# Design review: a minibinder against bis(5'-nucleosyl)-tetraphosphatase

The binder covers a mixed surface of strands and loops on the target, bis(5'-nucleosyl)-tetraphosphatase [asymmetrical]. This surface includes a hydrophobic stretch of tryptophan, methionine and leucine, a polar turn, lysines on the strands, and a histidine with acidic neighbours. The binder is a 63-residue chain with three helices.

Target sequence: MCRGWDGTVAKAIGTSISQRNLLIGRGNASFPLSSSARRLSWRWTMSLRACGFIIFRRPCIPKVDNKAIEFLLLQTSYGTHHWTPPKGHVDPGESDLETAFRETQEEAGLDASQLNIIEGFKSELNYVVNSTPKTVIYWLAEVKDYNSEIRLSGEHQAYRWLNLEEACKLAQFKDMVTCLREGYQFLCSNTP

Starting design: GPDRDPEVDAMARAMSTDDLRYFLADIIEQHADMATDPNADWEDIAYYGVWIQQAIDELRRRA

The predicted pose of the binder on its target:
């Protein structure tokens, strides 16, 4: 494998698939400039990837009313106790969608049979956690039963069903707020 | 949960020993910074811990 220059895809095609997958899915860190030869020879990047569902329900009322839509947010039991939809890191060998289902089962106690996935919506959030790039993928999912039980794991201490405005206040992070609003707008635009 | 990632093992095996040491130093620094960040998800911190161990295991295998 050739080193000492900016890596090329052709440089050790055998390094190729594994290194490309790691570069694409794992991070953007560069080696320090004080190690310029290693910096020039190749770049290994690591990133975090999490997947989840923006889960919603419609209250039991006789007419469809998009203003009555409620979103599920979970409060972490650690750190600043922030609120997000169920999500978690992609495990080895798992697709993004498989991750979203597994994490929703683990964190909210909702299995795939309890959810209707809304076709045509997929949101991607890209941000940095202490210089590590993180990607979060969300789909929209409706619970089939308005009264579905939520069962938290030890990672979360509370949950709430919230209308859009209240959900945005609790979520606080600009990217999450944007994602919730885009999901809601998609539902309003694509509801028969 | 943070399971070992076969692709990280494969990446570690493809690196020279010197590059692997630099990679390990880099991910240790990122892990420490993240572990002190109250906004970091615990799972993110835990995955860095697993990746650190995978790199250490490969260095031990070469020894």
């Amino acid at each position: 494998m050739c080193r000492g220059w900016d890596g090329t895809v052709a440089k050790a095609i055998g390094t190729s698939i594994s290194q490309r997958n790691l570069l694409i899915g794992r991070g953007n860190a560069s080696f320090p400039l004080s190690s310029s030869a290693r910096r020039l020879s190749w770049r290994w990047t690591m990133s975090l990837r999490a997947c989840g569902f923006i889960i919603f329900r419609r209250p039991c009322i006789p007419k469809v009313d998009n203003k009555a839509i409620e979103f599920l947010l979970l409060q972490t039991s650690y750190g600043t106790h922030h609120w997000t939809p169920p999500k978690g890191h992609v495990d080895p060998g798992e697709s993004d969608l498989e991750t979203a289902f597994r994490e929703t089962q683990e964190e909210a106690g909702l299995d795939a049979s309890q959810l209707n996935i809304i076709e045509g919506f997929k949101s991607e959030l890209n941000y940095v956690v202490n210089s590590t790039p993180k990607t979060v993928i969300y789909w929209l999912a409706e619970v089939k039963d308005y009264n579905s039980e939520i069962r938290l794991s030890g990672e979360h201490q509370a949950y709430r069903w919230l209308n859009l405005e209240e959900a945005c206040k609790l979520a606080q992070f600009k990217d999450m707020v944007t994602c919730l609003r885009e999901g809601y707008q998609f539902l309003c635009s694509n509801t028969p | 949960g943070p399971d070992r990632d076969p692709e990280v093992d494969a990446m570690a095996r493809a690196m020279s020993t010197d590059d692997l040491r630099y990679f390990l130093a880099d991910i240790i620094e990122q892990h420490a910074d993240m572990a002190t960040d109250p906004n970091a998800d615990w799972e993110d911190i835990a995955y860095y811990g697993v990746w650190i161990q995978q790199a250490i295991d490969e260095l031990r295998r070469r020894a």

All structures and outcomes here come from computational prediction, and none has been measured in an assay. Each mutant is compared with its parent, the best design up to that point. Substitutions always refer to the binder.

## D41Q and Y47Q

For D41Q with Y47Q, the predicted call is worse. In the parent, binder loop residue D41 hydrogen-bonds to target Y78 and H82 and forms salt bridges with target K87 and K134. Binder Y47, in helix 3, rests against target H89 and hydrogen-bonds to target D91.

The mutant cannot be placed reliably on the target. Glutamine removes a negative charge at one site and an aromatic ring at the other, and either loss could be responsible. The starting design remains the parent.

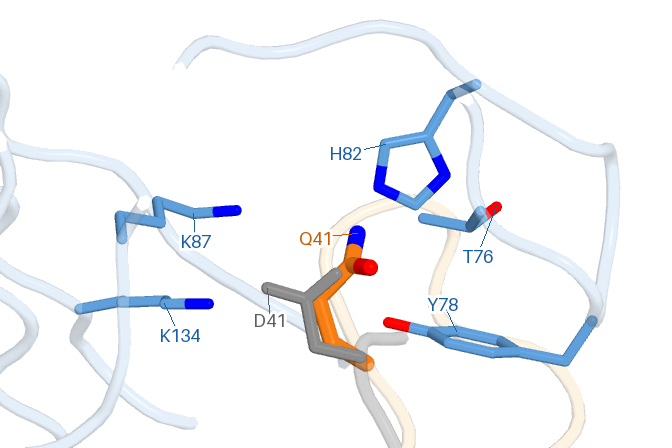
D41Q laid onto the parent's pose, with the old side chain in gray, the new one in orange, and target Y78, H82, K87 and K134 in blue. Only one of the repeated predictions is pictured each time, with dashes for its possible hydrogen bonds; the text goes by what most predictions agree on, which may be fewer bonds.

## W42P

Scoring W42P suggests unchanged predicted binding. Binder W42, at the start of helix 3, lies against target Y78 and E155, whereas proline reaches only Y78. As the pose shifts, binder D41 loses target H82 and K87, while binder P38 and N39 gain hydrogen bonds to the backbone of target G79 and T80. These changes may offset each other, and proline is not adopted.

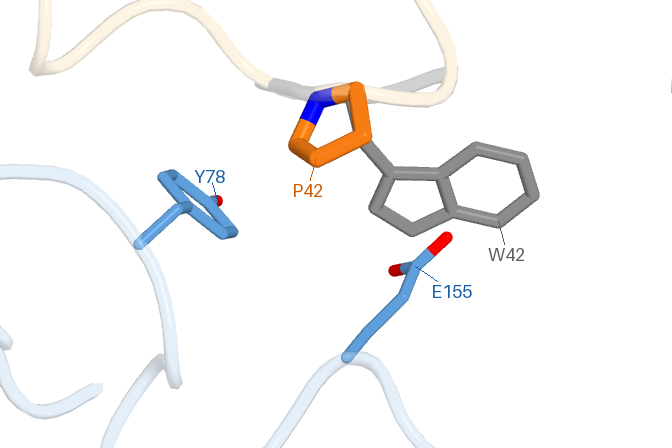
W42P near target Y78 and E155, with the parent laid onto the new pose.

## Y22E

Versus the parent, Y22E is predicted to be the stronger binder. Binder Y22, in helix 2, only grazes target S35 and R38, and glutamate makes similarly marginal contact with target R39 and W42. A negative charge may suit the nearby arginines, but no firm contact explains the gain. Y22E is carried forward.

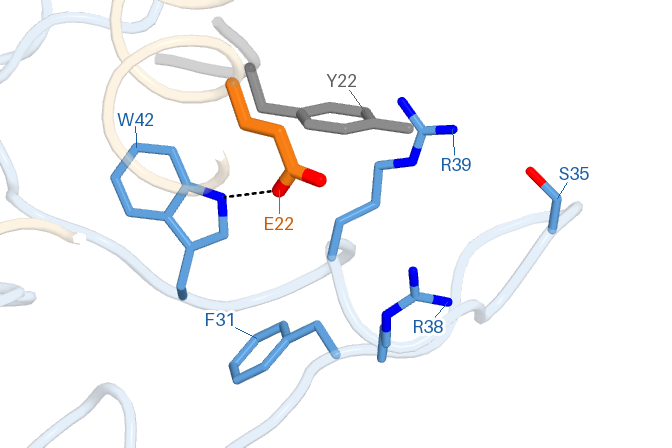
Y22E beside target S35, R38, R39 and W42.

## Q30T

Q30T is modelled as leaving the binder about as potent as the parent. Binder Q30, in helix 2, brushes target R43 and T132. Threonine hydrogen-bonds to R43 in a shifted pose, and binder M34 and D37 gain contacts with target N130. The added contacts bring no evident advantage, so glutamine stays.

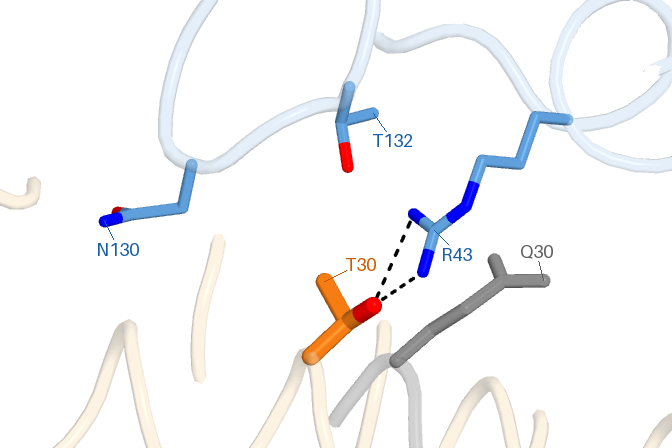
Q30T with target R43, N130 and T132.

## M34A

One would expect M34A to bind far more weakly than the parent. Binder M34, in helix 2, packs against target L48 and T132, and the alanine mutant has no dependable pose. Methionine's long, flexible side chain probably fills a space against these strands that a methyl group cannot. The parent keeps M34.

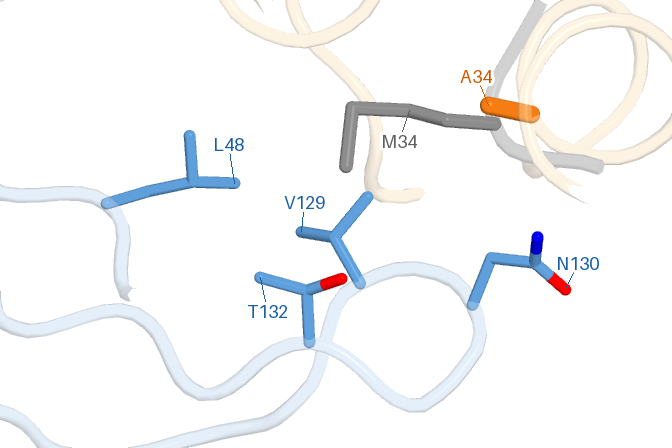
M34A with target L48, V129, N130 and T132.

## M11V

The computed call on M11V is worse. Binder M11, in helix 1, contacts target M46, while valine meets target W44 in a shifted pose. Binder Y47 also trades its hydrogen bond to target D91 for packing against target M46 and L48, and binder D3 leaves target P92. Valine is hydrophobic but short and branched, so it may seat the helix less well. Methionine is retained.

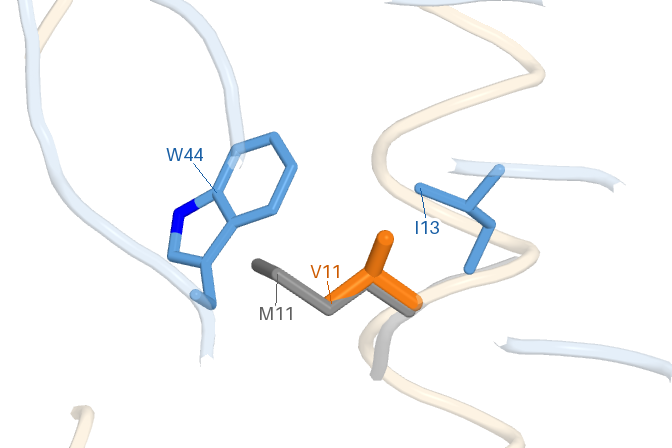
M11V near target I13 and W44, with the parent laid onto the new pose.

## E22A and E43R

Scoring E22A with E43R suggests much poorer predicted binding. Binder E22 only skims target R39 and W42. Binder E43, in helix 3, sits against target G88 and H89 and hydrogen-bonds to the H89 backbone, close to the target's acidic D91, E103 and E107.

Arginine might seem a good match for those acids, yet the mutant yields no trustworthy pose. Its bulk and different hydrogen-bonding chemistry may disrupt the fit at H89. However, E22A also removes a favorable glutamate, so the effects cannot be separated. Neither substitution is kept.

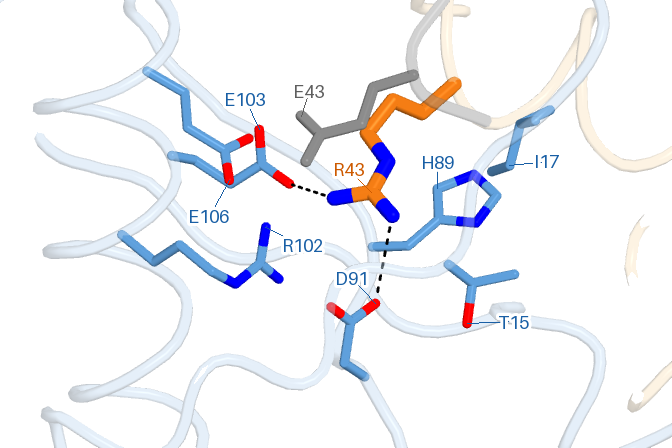
E43R among target H89, D91, R102, E103 and E106.

## D3K

Against the parent, D3K is probably the stronger binder in the model. Binder D3, in the N-terminal loop, touches target P92 but places a negative charge beside target D91. Lysine keeps the P92 contact, lies along D91 and forms a salt bridge with it.

Turning repulsion into attraction is the likely benefit. The pose also shifts, bringing binder M11 against target I24 and letting binder D37 hydrogen-bond to target N130. D3K joins Y22E in the parent.

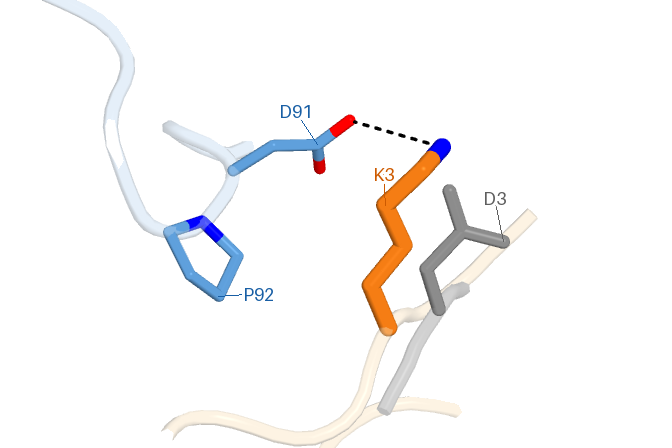
D3K beside target D91 and P92.

## M11E and F23Y

M11E with F23Y is predicted to make the binder less potent. Binder M11 packs against target I24 and W44, whereas glutamate hardly reaches target W44 and T45. Binder F23, in helix 2, spans target W44 and M46, but tyrosine keeps only M46 as the pose moves. Both substitutions add polarity against a hydrophobic patch, which plausibly explains the loss, though their shares are unknown. The parent is unchanged.

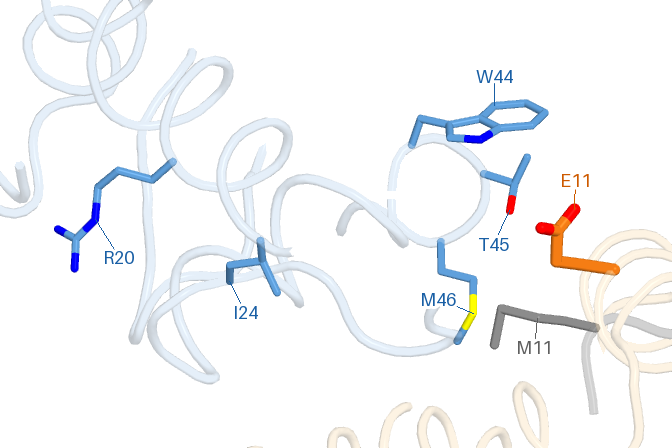
M11E with target I24, W44, T45 and M46.

## K3S and E43S

One would expect the K3S and E43S double mutant to bind more weakly. Serine at binder position 3 gives up the salt bridge to target D91 and only brushes target P92. Serine at binder position 43 keeps the packing and backbone hydrogen bond with target H89 and removes a charge near target D91 and E103, but loses target G88.

The pose shifts, and binder M11 leaves target I24. The missing salt bridge is a reasonable suspect, but the effect of E43S alone is unknown. Both are set aside.

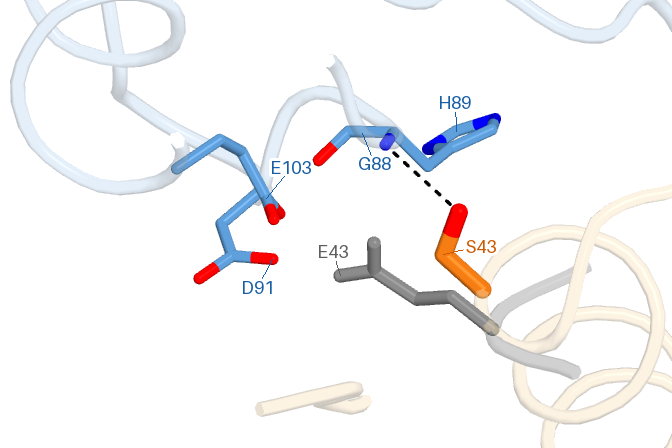
E43S with target G88, H89, D91 and E103.

## M11V in the parent carrying D3K

For M11V in this parent, the predicted call is again worse. Binder M11 now contacts target I24 and W44, while valine holds no consistent contact. The shifted pose adds others, including binder M15 against target W42 and binder M34 against target T132, without making up the difference. A loss in both backgrounds supports the idea that reach matters here, and M11 stays.

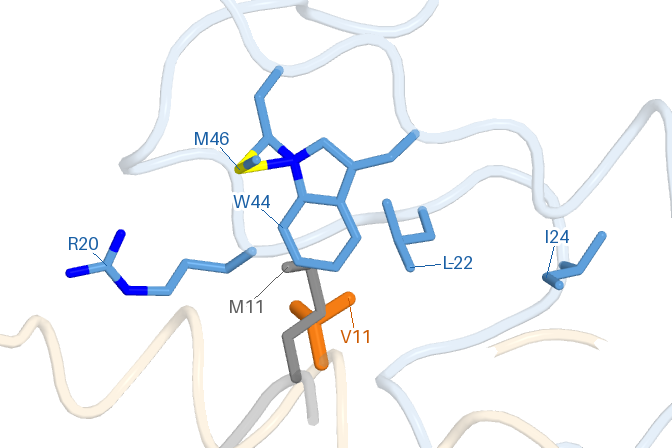
M11V with target L22, I24, W44 and M46.

## I27L and D33G

Scoring I27L with D33G suggests better predicted binding. Both positions are in helix 2. Binder I27 scarcely reaches target M46, whereas leucine packs against it. Binder position 33 only grazes target N130, before and after.

In the shifted pose, binder Q30 gains side-chain and backbone hydrogen bonds with target N130, and binder M34 meets target T132. Binder D37 loses a hydrogen bond to N130, and binder P38 leaves target T80. Leucine's more distant branch point may fit M46 better, and glycine may let the helix settle differently, but neither is tested alone. Both are carried forward.

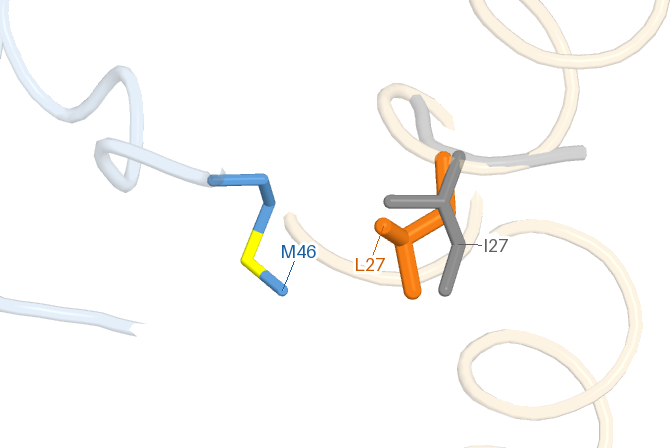
I27L beside target M46.

## W42P in the parent carrying I27L and D33G

Versus this parent, W42P is predicted to be the weaker binder. Tryptophan and proline both contact target Y78, so the visible differences lie elsewhere. The pose shifts, binder M15 and F23 lose target W44, and binder Q30 loses its backbone hydrogen bond with target N130. Helix 1 gains contacts with target W42 and M46.

Since the same substitution is neutral in the starting design, its cost probably depends on the pose it disturbs. Tryptophan is kept.

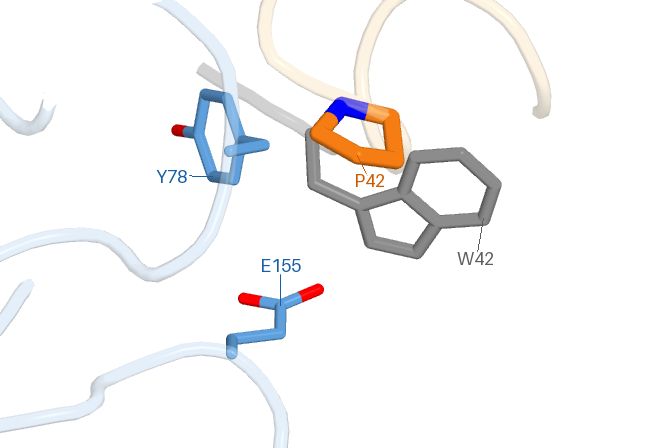
W42P with target Y78 and E155.

## Q30Y

Q30Y is predicted to render the binder far less potent. Binder Q30 hydrogen-bonds to target N130. Tyrosine retains the backbone bond there, but its side chain bonds to target R43 instead. The pose shifts, and binder M15 and F23 come away from target W44.

Threonine also bonds to R43, without penalty in an earlier parent. The ring's bulk or the lost N130 bond is therefore a likelier cause than the new partner. Q30 remains.

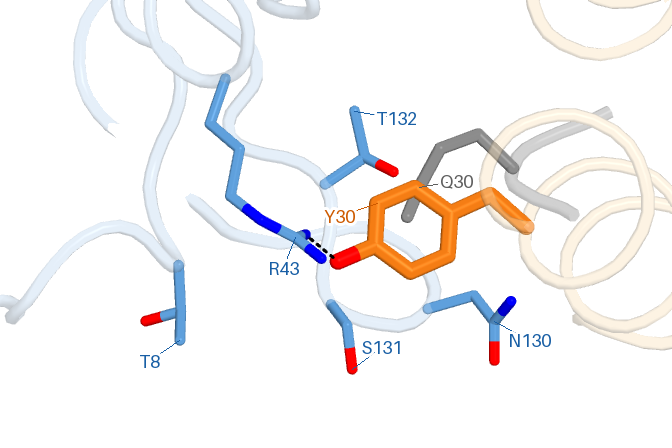
Q30Y with target R43, N130, S131 and T132.

## W42H

One would expect W42H to bind about as tightly as the parent. Histidine preserves the packing of binder W42 against target Y78, and adds a backbone hydrogen bond with Y78 and a hydrogen bond to target E155. The shifted pose also separates binder E43 from E155. These polar gains may compensate for the smaller ring, but they give no net advantage, and the parent stands.

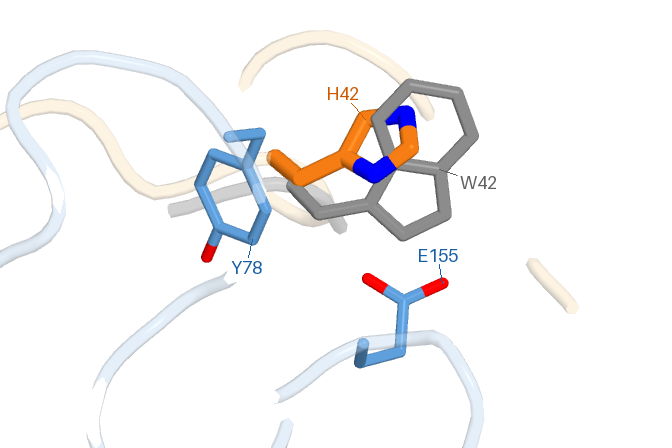
W42H with target Y78 and E155.

## The resulting design

The best design carries D3K, Y22E, I27L and D33G. It ranks far above the start, and its interface is predicted with confidence.

Final sequence: GPKRDPEVDAMARAMSTDDLREFLADLIEQHAGMATDPNADWEDIAYYGVWIQQAIDELRRRA

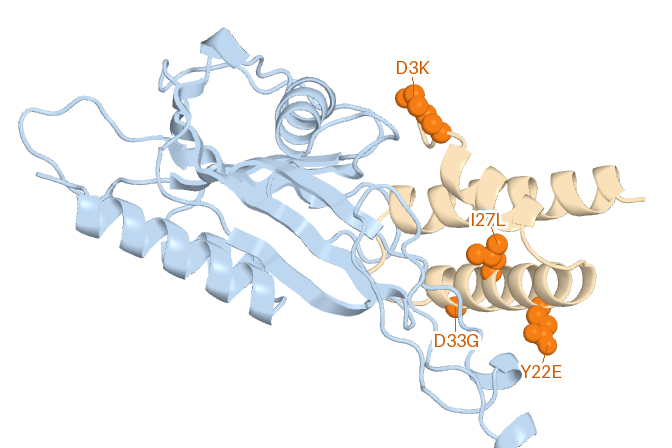
The final complex, with the target in pale blue, the binder in pale orange and the side chains that differ from the start as orange spheres.

## What this target wants from a binder

The predictions favor nonpolar side chains with enough reach to cover target I24, W44, M46 and L48. Binder M11, M15, F23, L27 and W51 supply them, while M34 covers target V129 and T132. Shortening M11 or M34 is disfavored, M34A strongly so, as is adding polarity at positions 11 and 23 together. Leucine at 27 and glycine at 33 are supported only as a pair.

The favored charges vary across the surface: lysine at binder position 3 opposite target D91, and glutamate at 22 near target R39. The best model also pairs binder D41 with target K87 and K134, binder D44 with K134, and binder Y47 with target H89 and D91. Replacing D41 and Y47 together is disfavored. Binder E43 is the safer choice beside target H89 despite its acidic neighbours, although its replacements appear only in double mutants.

At binder position 30, the predictions favor a modest polar side chain, with glutamine reaching target N130, and argue strongly against tyrosine. At binder position 42, they accept tryptophan or histidine against target Y78. Proline there is neutral in one background and costly in another, so it is better avoided.